Binder variants against a Lactobacillaceae phage tail terminator protein

The site on this phage tail terminator protein from Lactobacillaceae poses a problem of mixed chemistry. Its strands and loops set tyrosine, proline and methionine among acids and amides, so a binder has to cover nonpolar surface while leaving the polar groups either paired or open to water. All structures here are computed, and every verdict on binding comes from a prediction about the interface, with nothing measured.

Target sequence: MDFPERLVAEIRKLNLPIKTRIGNVGTDESAGFYPMPGGQVITEFMDGMKEQQLNYEYVIKSKDQDKAGDQLWAVSNFIEELDEIPSLDGSYDFEEITITSKPAQSQADEQGFFYWVVDFSAQIITYKKK

Starting 72-residue minibinder: GREERLRAVVAYFAAFGSMAWLLVTFMGLDSDSQKLLIRLYKEARDADRNENMRFYYANTIRQLEQMHADSQ

Folding the sequences together gives this model.
Amino acid sequence: MDFPERLVAEIRKLNLPIKTRIGNVGTDESAGFYPMPGGQVITEFMDGMKEQQLNYEYVIKSKDQDKAGDQLWAVSNFIEELDEIPSLDGSYDFEEITITSKPAQSQADEQGFFYWVVDFSAQIITYKKK
Amino acid sequence: GREERLRAVVAYFAAFGSMAWLLVTFMGLDSDSQKLLIRLYKEARDADRNENMRFYYANTIRQLEQMHADSQ
Repeated sequence: MDFPERLVAEIRKLNLPIKTRIGNVGTDESAGFYPMPGGQVITEFMDGMKEQQLNYEYVIKSKDQDKAGDQLWAVSNFIEELDEIPSLDGSYDFEEITITSKPAQSQADEQGFFYWVVDFSAQIITYKKK
Repeated sequence: GREERLRAVVAYFAAFGSMAWLLVTFMGLDSDSQKLLIRLYKEARDADRNENMRFYYANTIRQLEQMHADSQ
């Protein structure tokens, strides 16, 4: 199911100053997003089709609070307005994204990086391969 | 002991899910505690039958392993 990869590809179109990585944040200035607990299967049909709510967190690792904050709000506004995130392999259909927690900042880690986050929920339909 | 506290950390973040707070907490641990926390996350992954929780654990383990390796 390629939804995370398709979402990262849409975010990268913004050409934001802190690069959004596929997968984990790195050792320096970077951003990525993570699956989070609390996802639900809303409905499962006999053919294996599922309506699901999946939880994610978009994380920006940065020492520059203003840059990270600006990027986080830009990403938040962008993903909330997305109408389509097409799958390349037909494994899901996208319905909507809902921001579930406003942008927020962590305390710095021991290396001085702050982690800026926004939490969101994606409602999608997934299909079992036959 | 230390293991009991780290199990509580796993339970807390699996319930509340703040990745940023987990990463800050992890970077504050010594190397042995980092190794232990990763092991405990792997145990939680293996014990959980929920597909979405297994995905959460797998992704979190990957991030923590990368951070641990980078700190060596």

The binder starts with two helices on the target. Helix 2 meets target Tyr34, Glu57, Ser106, Gln107 and Tyr115, while helix 4 runs along target Tyr34 to Pro37 and the loop around Asn24. Every change is made in the binder, and each candidate is compared with the baseline, the best design so far.

Candidate 1. With Leu23→Ile in place, predicted binding is about the same as for the baseline. This helix 2 position rests against target Tyr115 before and after. The two side chains are equal in size and differ in branching, which seems to matter little here. The change is set aside.

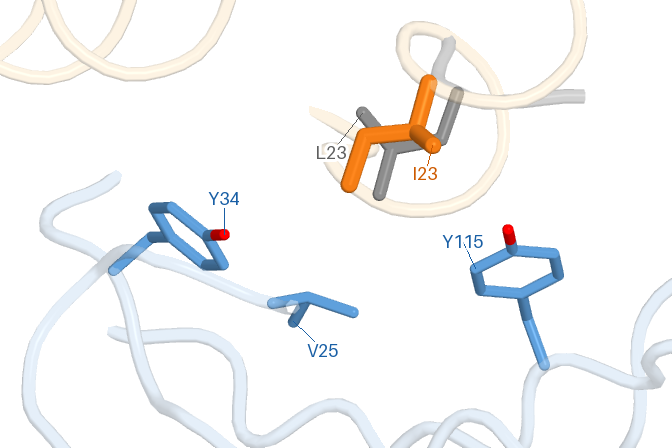
Leu23→Ile, with the old side chain in gray, the new one in orange, and target Val25, Tyr34 and Tyr115 in blue. Only one of the repeated predictions is pictured each time, with dashes for its possible hydrogen bonds; the text follows the consensus of the predictions, so the two can differ.

Candidate 2. Bottom line on Phe55→Leu + Tyr56→Phe: much poorer predicted binding. In the baseline, these helix 4 neighbors cover target Pro35, Met36 and Pro37. The candidate cannot be placed reliably on the target, so the effects of removing a ring at 55 and a hydroxyl at 56 remain unresolved. Neither change is kept.

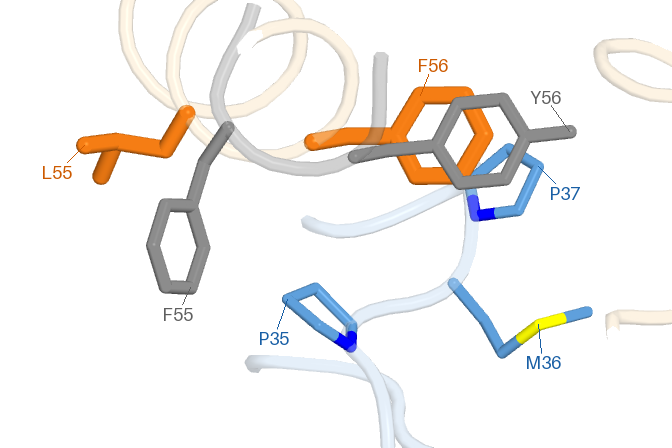
Phe55→Leu + Tyr56→Phe beside target Pro35, Met36 and Pro37.

Candidate 3. Today's pair is Leu23→Ile + Asn59→Ser. Predicted call: enhances binding. Binder residue 23 stays on target Tyr115 and residue 59, in helix 4, on target Pro35, while a salt bridge from binder Glu51 to target Lys50 disappears. Since Ile23 alone is neutral, serine is the likelier contributor, perhaps fitting more easily against the proline ring. Both changes enter the baseline.

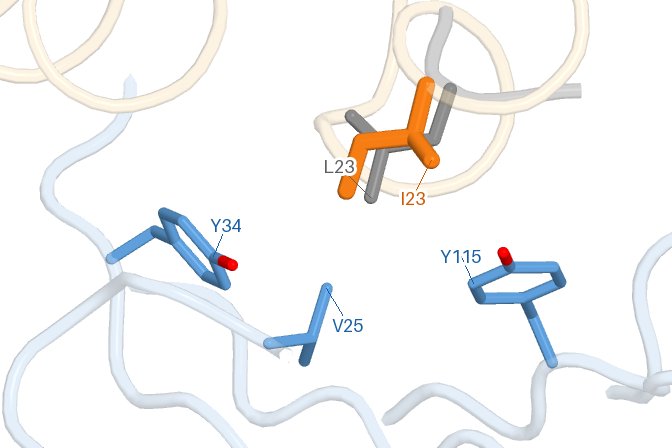
Leu23→Ile near target Val25, Tyr34 and Tyr115.

Candidate 4. Following Tyr41→Phe + Asn52→His, the target is expected to be bound far worse than by the baseline. Binder Tyr41, in helix 3, has no lasting target contact, whereas Asn52, in helix 4, touches target Gly39 and hydrogen-bonds to target Gln52. No dependable complex emerges. Histidine may fit poorly, or losing the tyrosine hydroxyl may unsettle the binder itself. The baseline stands.

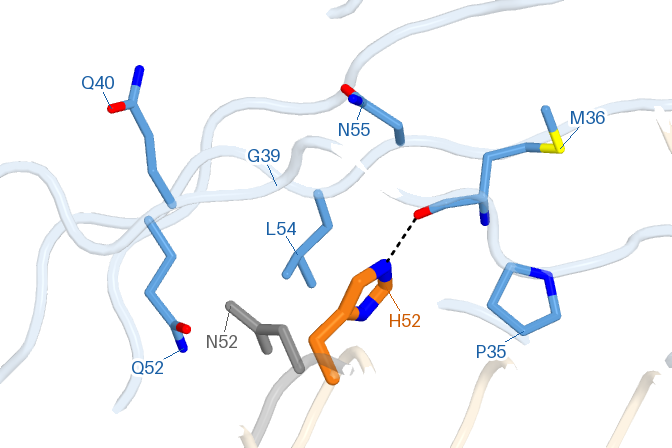
Asn52→His among target Gly39, Gln40, Gln52 and Leu54.

Candidate 5. With Tyr56→Glu + Gln66→Leu in place, predicted binding is far weaker. In baseline helix 4, Tyr56 lies against target Met36 and Pro37, and Gln66 only grazes target Asn24. The new arrangement is too uncertain to read. A carboxylate facing nonpolar surface is a plausible cost, although neither change is tested alone. Both are dropped.

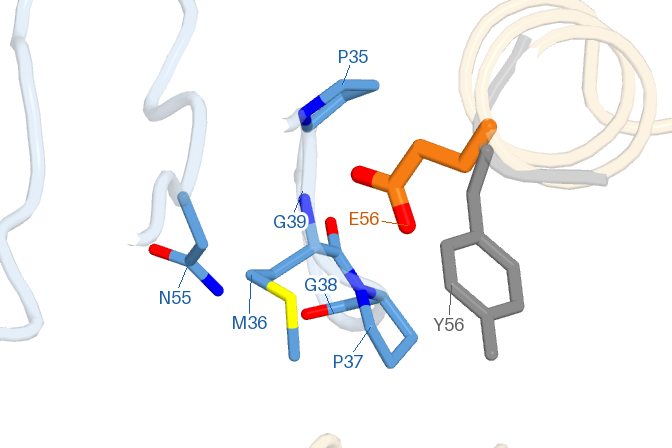
Tyr56→Glu, laid onto the earlier design's pose, near target Pro35, Met36 and Pro37.

Candidate 6. Bottom line on Phe16→Gly: improved predicted binding. The phenylalanine, in a binder loop, has no consistent target partner. Glycine brushes target Met36 and Pro37, and nearby binder Ser18 gains a hydrogen bond to target Glu57. Less bulk or a freer backbone may let the loop settle against the target. Gly16 is carried forward.

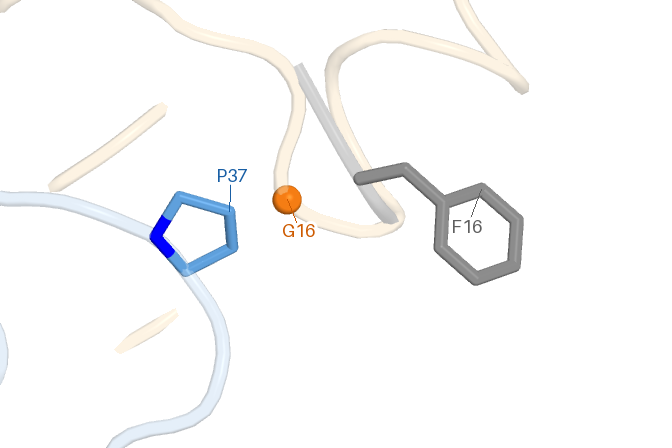
Phe16→Gly beside target Pro37.

Candidate 7. Today's change is Gln63→His. Predicted call: reduces binding. Both helix 4 residues contact target Asn24 and Tyr34, but the hydrogen bond moves from Tyr34 to Asn24. Binder Ile23 also gains contact with target Tyr34, and binder Met27 leaves target Asp109. The rigid ring may not reproduce the reach of glutamine's flexible amide. Gln63 stays.

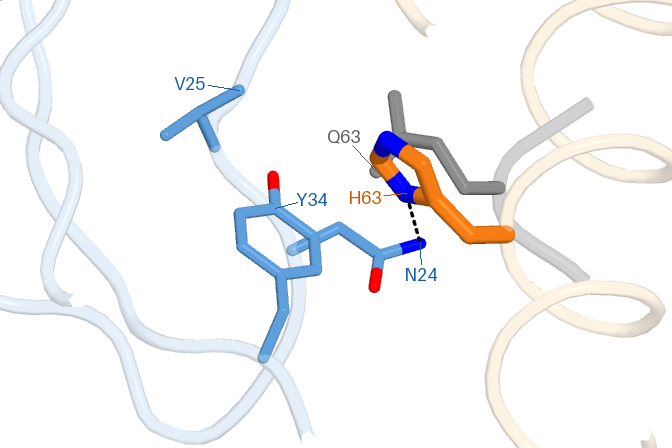
Gln63→His with target Asn24, Val25 and Tyr34.

Candidate 8. Following Val9→Ile + Arg62→Phe, the target is expected to be bound about as well as before. Binder position 9, in helix 1, remains off the interface. In helix 4, Phe62 sits against target Asn24, which arginine only skims. A phenyl ring probably gains little from covering a polar amide. Neither change is retained.

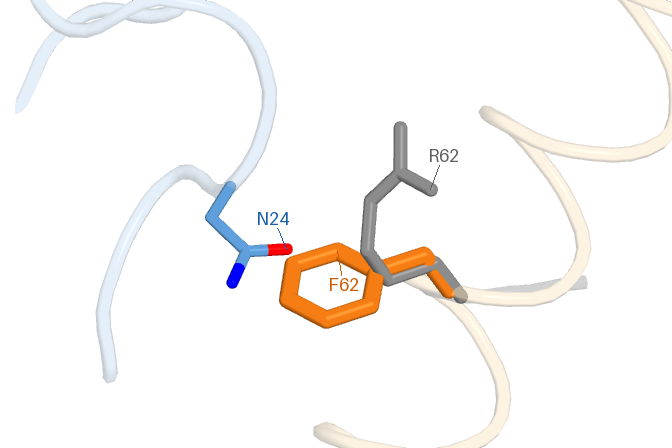
Arg62→Phe beside target Asn24.

Candidate 9. With Tyr56→Ile in place, computed binding roughly matches the baseline. Isoleucine keeps the contacts with target Met36 and Pro37 and adds Pro35. Binder Phe13 and Met19 also close in on this patch, while binder Ala20 leaves target Tyr115. Nonpolar coverage appears to suffice here without an aromatic ring. The baseline keeps Tyr56.

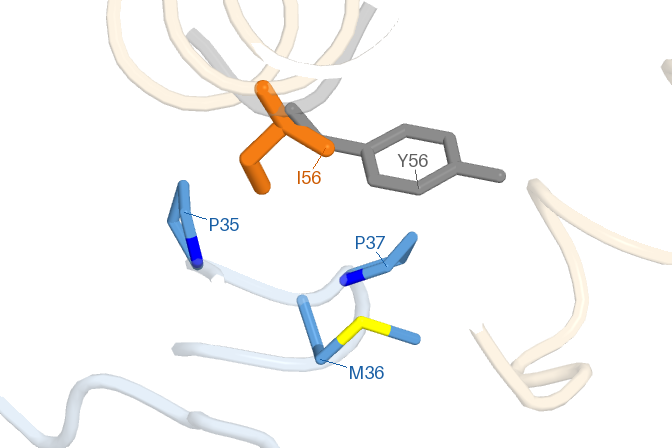
Tyr56→Ile with target Pro35, Met36 and Pro37.

Candidate 10. Bottom line on Ile23→Val: much poorer predicted binding. Valine still meets target Tyr115, binder Trp21 gains contact with target Ser106, and binder Met27 loses target Asp109. A side chain one carbon shorter may underfill the space, but the contacts do not explain so large a drop. Ile23 stays.

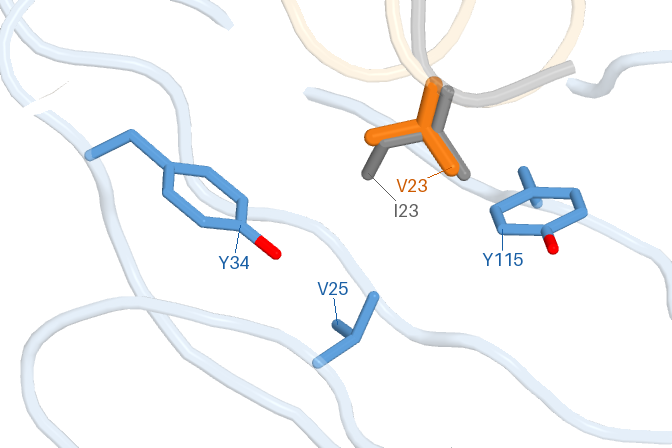
Ile23→Val near target Val25, Tyr34 and Tyr115.

Candidate 11. Under study today is Ser18→Phe. Predicted call: sharply reduces binding. The loop serine hydrogen-bonds to target Glu57, and the phenylalanine variant finds no well-defined placement. The likely trouble is that a small hydrogen-bond donor gives way to a bulky ring with no such bond to offer the carboxylate. Ser18 stays.

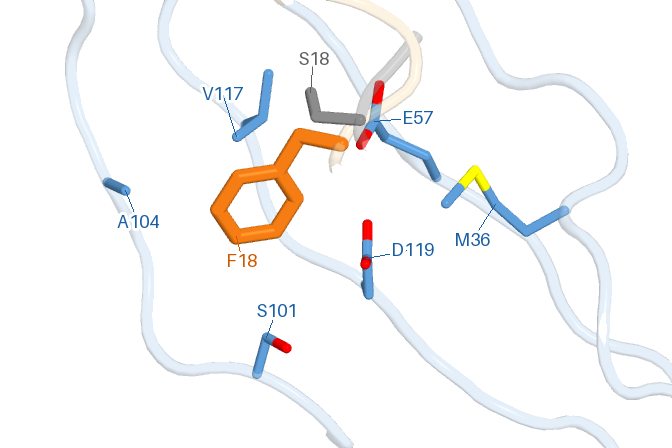
Ser18→Phe among target Met36, Glu57, Val117 and Asp119.

Candidate 12. Following Phe55→Thr, the target is expected to be bound better than by the baseline. Both side chains lie against target Pro35, so the contacts leave the gain unexplained. Threonine may cover the proline with less crowding, which would echo the serine one helical turn away at binder position 59. Thr55 joins the baseline.

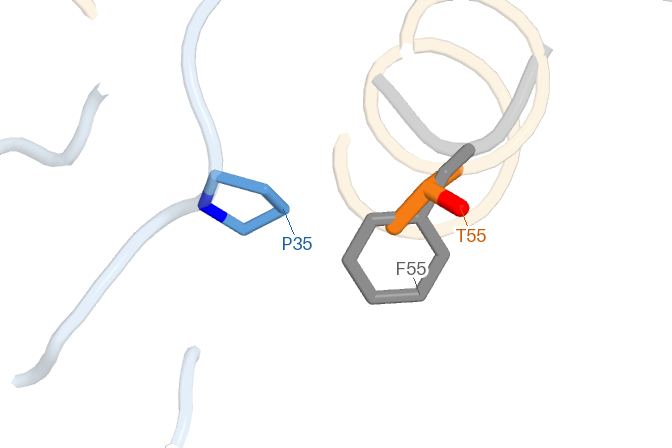
Phe55→Thr beside target Pro35.

Candidate 13. With Ala15→Lys + Trp21→Asp in place, predicted binding is stronger. Binder position 15, in helix 1, gives up a faint contact with target Pro37. In helix 2, Trp21 only grazes target Ser106, whereas Asp21 hydrogen-bonds to both Ser106 and Gln107. A carboxylate suits those hydroxyl and amide donors, though its effect cannot be separated from the lysine's. Both changes are kept.

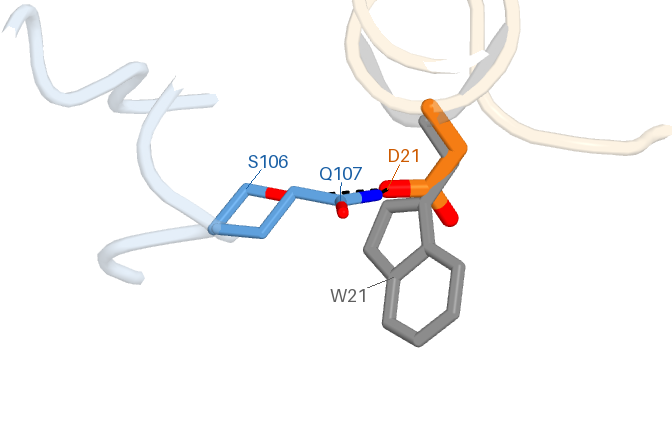
Trp21→Asp with target Ser106 and Gln107.

Candidate 14. Bottom line on Gly28→His: predicted binding essentially unaffected. The helix 2 glycine scarcely reaches target Glu110, while histidine leans on it and forms a hydrogen bond. A loop glutamate is probably well hydrated already, so the new bond may simply replace one to water. Gly28 stays.

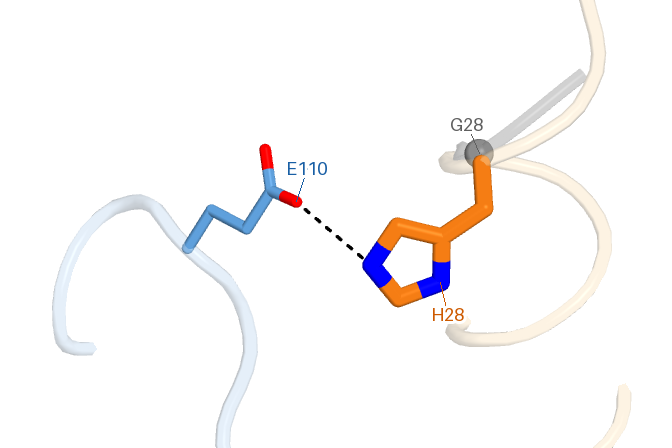
Gly28→His beside target Glu110.

Candidate 15. Today brings Ala20→Phe + Asp70→Asn. Predicted call: greatly reduces binding. Phe20, in helix 2, contacts target Gln107 and Tyr115, but the binder shifts, and its residues 18, 19 and 20 all lose their hydrogen bonds to target Glu57. The bond from binder Asp21 to target Ser106 also goes. In helix 4, residue 70 leaves target Thr27 and Asn52 picks up target Gly39. The large ring plausibly wedges helix 2 out of position, although Asn70 may contribute. Both changes are discarded.

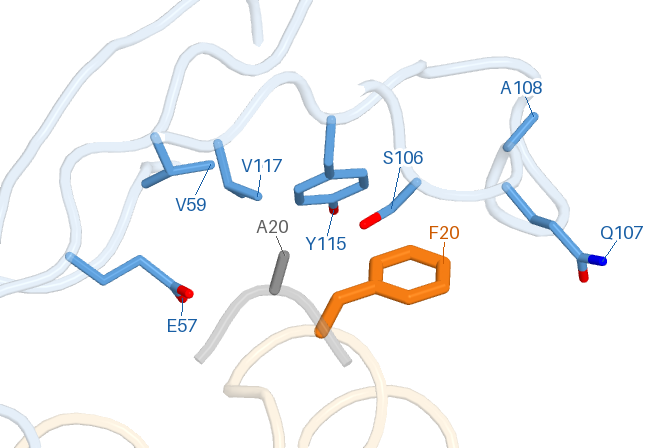
Ala20→Phe among target Glu57, Val59, Gln107, Tyr115 and Val117.

Candidate 16. Following Tyr56→Leu + Gln63→Val, the target is expected to be bound far worse, and no trustworthy binding geometry results. Valine cannot make the hydrogen bonds that binder Gln63 forms with target Tyr34 and the Val25 backbone. The tolerance of isoleucine over target Met36 and Pro37 casts suspicion on Val63, but Leu56 is untested alone. The baseline holds.

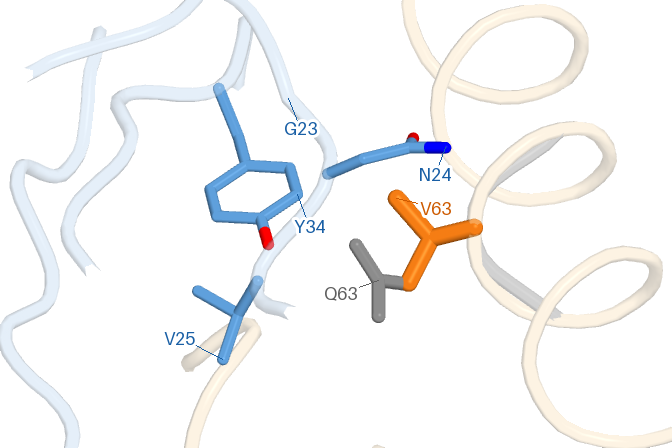
Gln63→Val, laid onto the earlier design's pose, near target Asn24, Val25 and Tyr34.

Candidate 17. With Asp21→Pro + Asn52→Thr in place, modelled binding is far weaker. Proline reduces the hydrogen bonds with target Ser106 and Gln107 to glancing contacts. Threonine bonds to the backbone of target Gly39 instead of to Gln52. Binder Ala20 and Gln63 lose their hydrogen bonds to the target too, suggesting that both helices are disturbed, though by which change is unclear. Neither is kept.

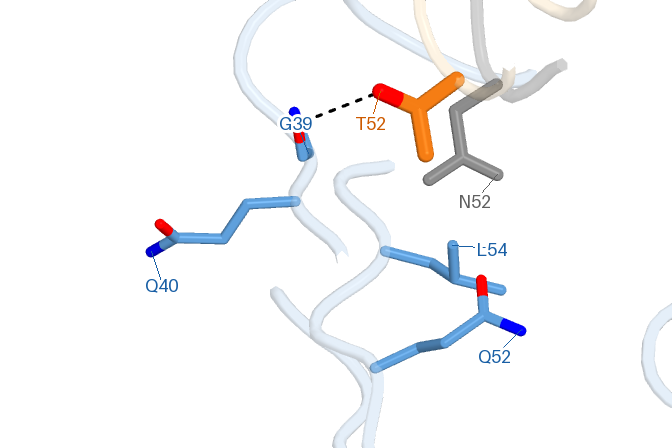
Asn52→Thr with target Gly39, Gln40, Gln52 and Leu54.

Candidate 18. Bottom line on Met19→Arg: predicted binding about unchanged. This helix 2 position keeps its contact with target Tyr34, presumably through arginine's aliphatic stem, and its backbone bond to target Glu57. Binder Ile23 and Gln63 gain contacts on the target's Asn24–Val25 loop. These may offset lost hydrogen bonds from binder Ala20 to target Glu57 and binder Gln63 to target Tyr34, and the departure of binder Val24 from target Tyr115. Met19 stays.

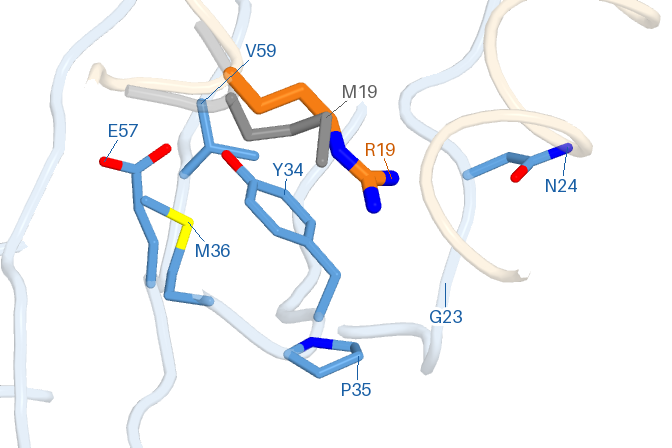
Met19→Arg among target Asn24, Tyr34, Met36 and Glu57.

Candidate 19. Today's change is Ile23→Phe. Predicted call: reduces binding. The ring reaches target Tyr34 as well as Tyr115, and binder Met19 gains target Met36. However, binder Asp21 loses its bond to target Ser106, and binder Val24 leaves target Gln107. The extra bulk may push neighboring helix 2 residues off their partners. Ile23 stays.

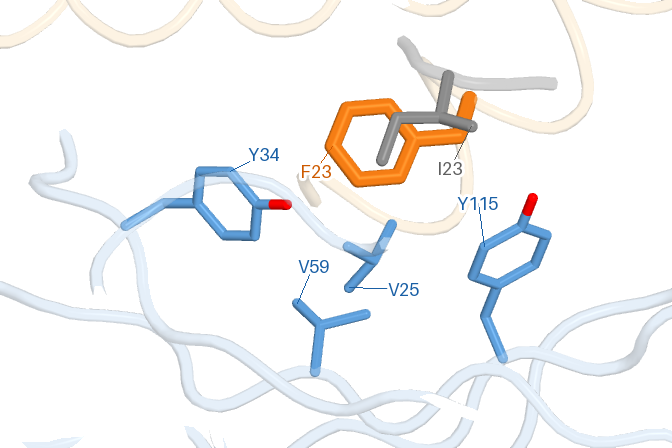
Ile23→Phe near target Val25, Tyr34, Val59 and Tyr115.

The best design overall is candidate 13, carrying Ala15→Lys + Phe16→Gly + Trp21→Asp + Leu23→Ile + Phe55→Thr + Asn59→Ser. Its predicted binding is far better than that of the starting design, and its interface is modelled with confidence.

Final sequence: GREERLRAVVAYFAKGGSMADLIVTFMGLDSDSQKLLIRLYKEARDADRNENMRTYYASTIRQLEQMHADSQ

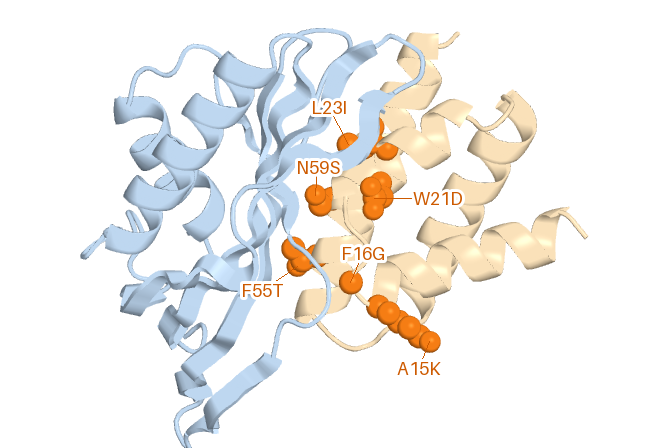
The whole final complex, with the target in pale blue, the binder in pale orange, and side chains that differ from the start as orange spheres.

The predictions favor a binder that seats helix 2 and its preceding loop closely against target Glu57, using the Ser18 hydroxyl and the backbone of residues 19 and 20. Glycine suits binder position 16, methionine or arginine serves at 19, and 20 is probably best kept small. Binder Asp21, favored together with Lys15, pairs with target Ser106 and Gln107. Against target Tyr115, binder position 23 calls for a side chain the size of isoleucine or leucine, with phenylalanine worse and valine much worse.

On helix 4, the predictions favor compact Thr55 and Ser59 beside target Pro35, and tyrosine or isoleucine at 56 over target Met36 and Pro37. Two binder amides flank this patch, Asn52 bonding to target Gln52 and Gln63 to target Tyr34 and the Val25 backbone, and every candidate that replaces either fares worse. Also best avoided are a bulky ring at binder position 18 and, on the evidence of paired changes only, a ring at 20, proline at 21 or an acid at 56. Extra contacts from binder positions 28 and 62 to target Glu110 and Asn24 bring no predicted benefit.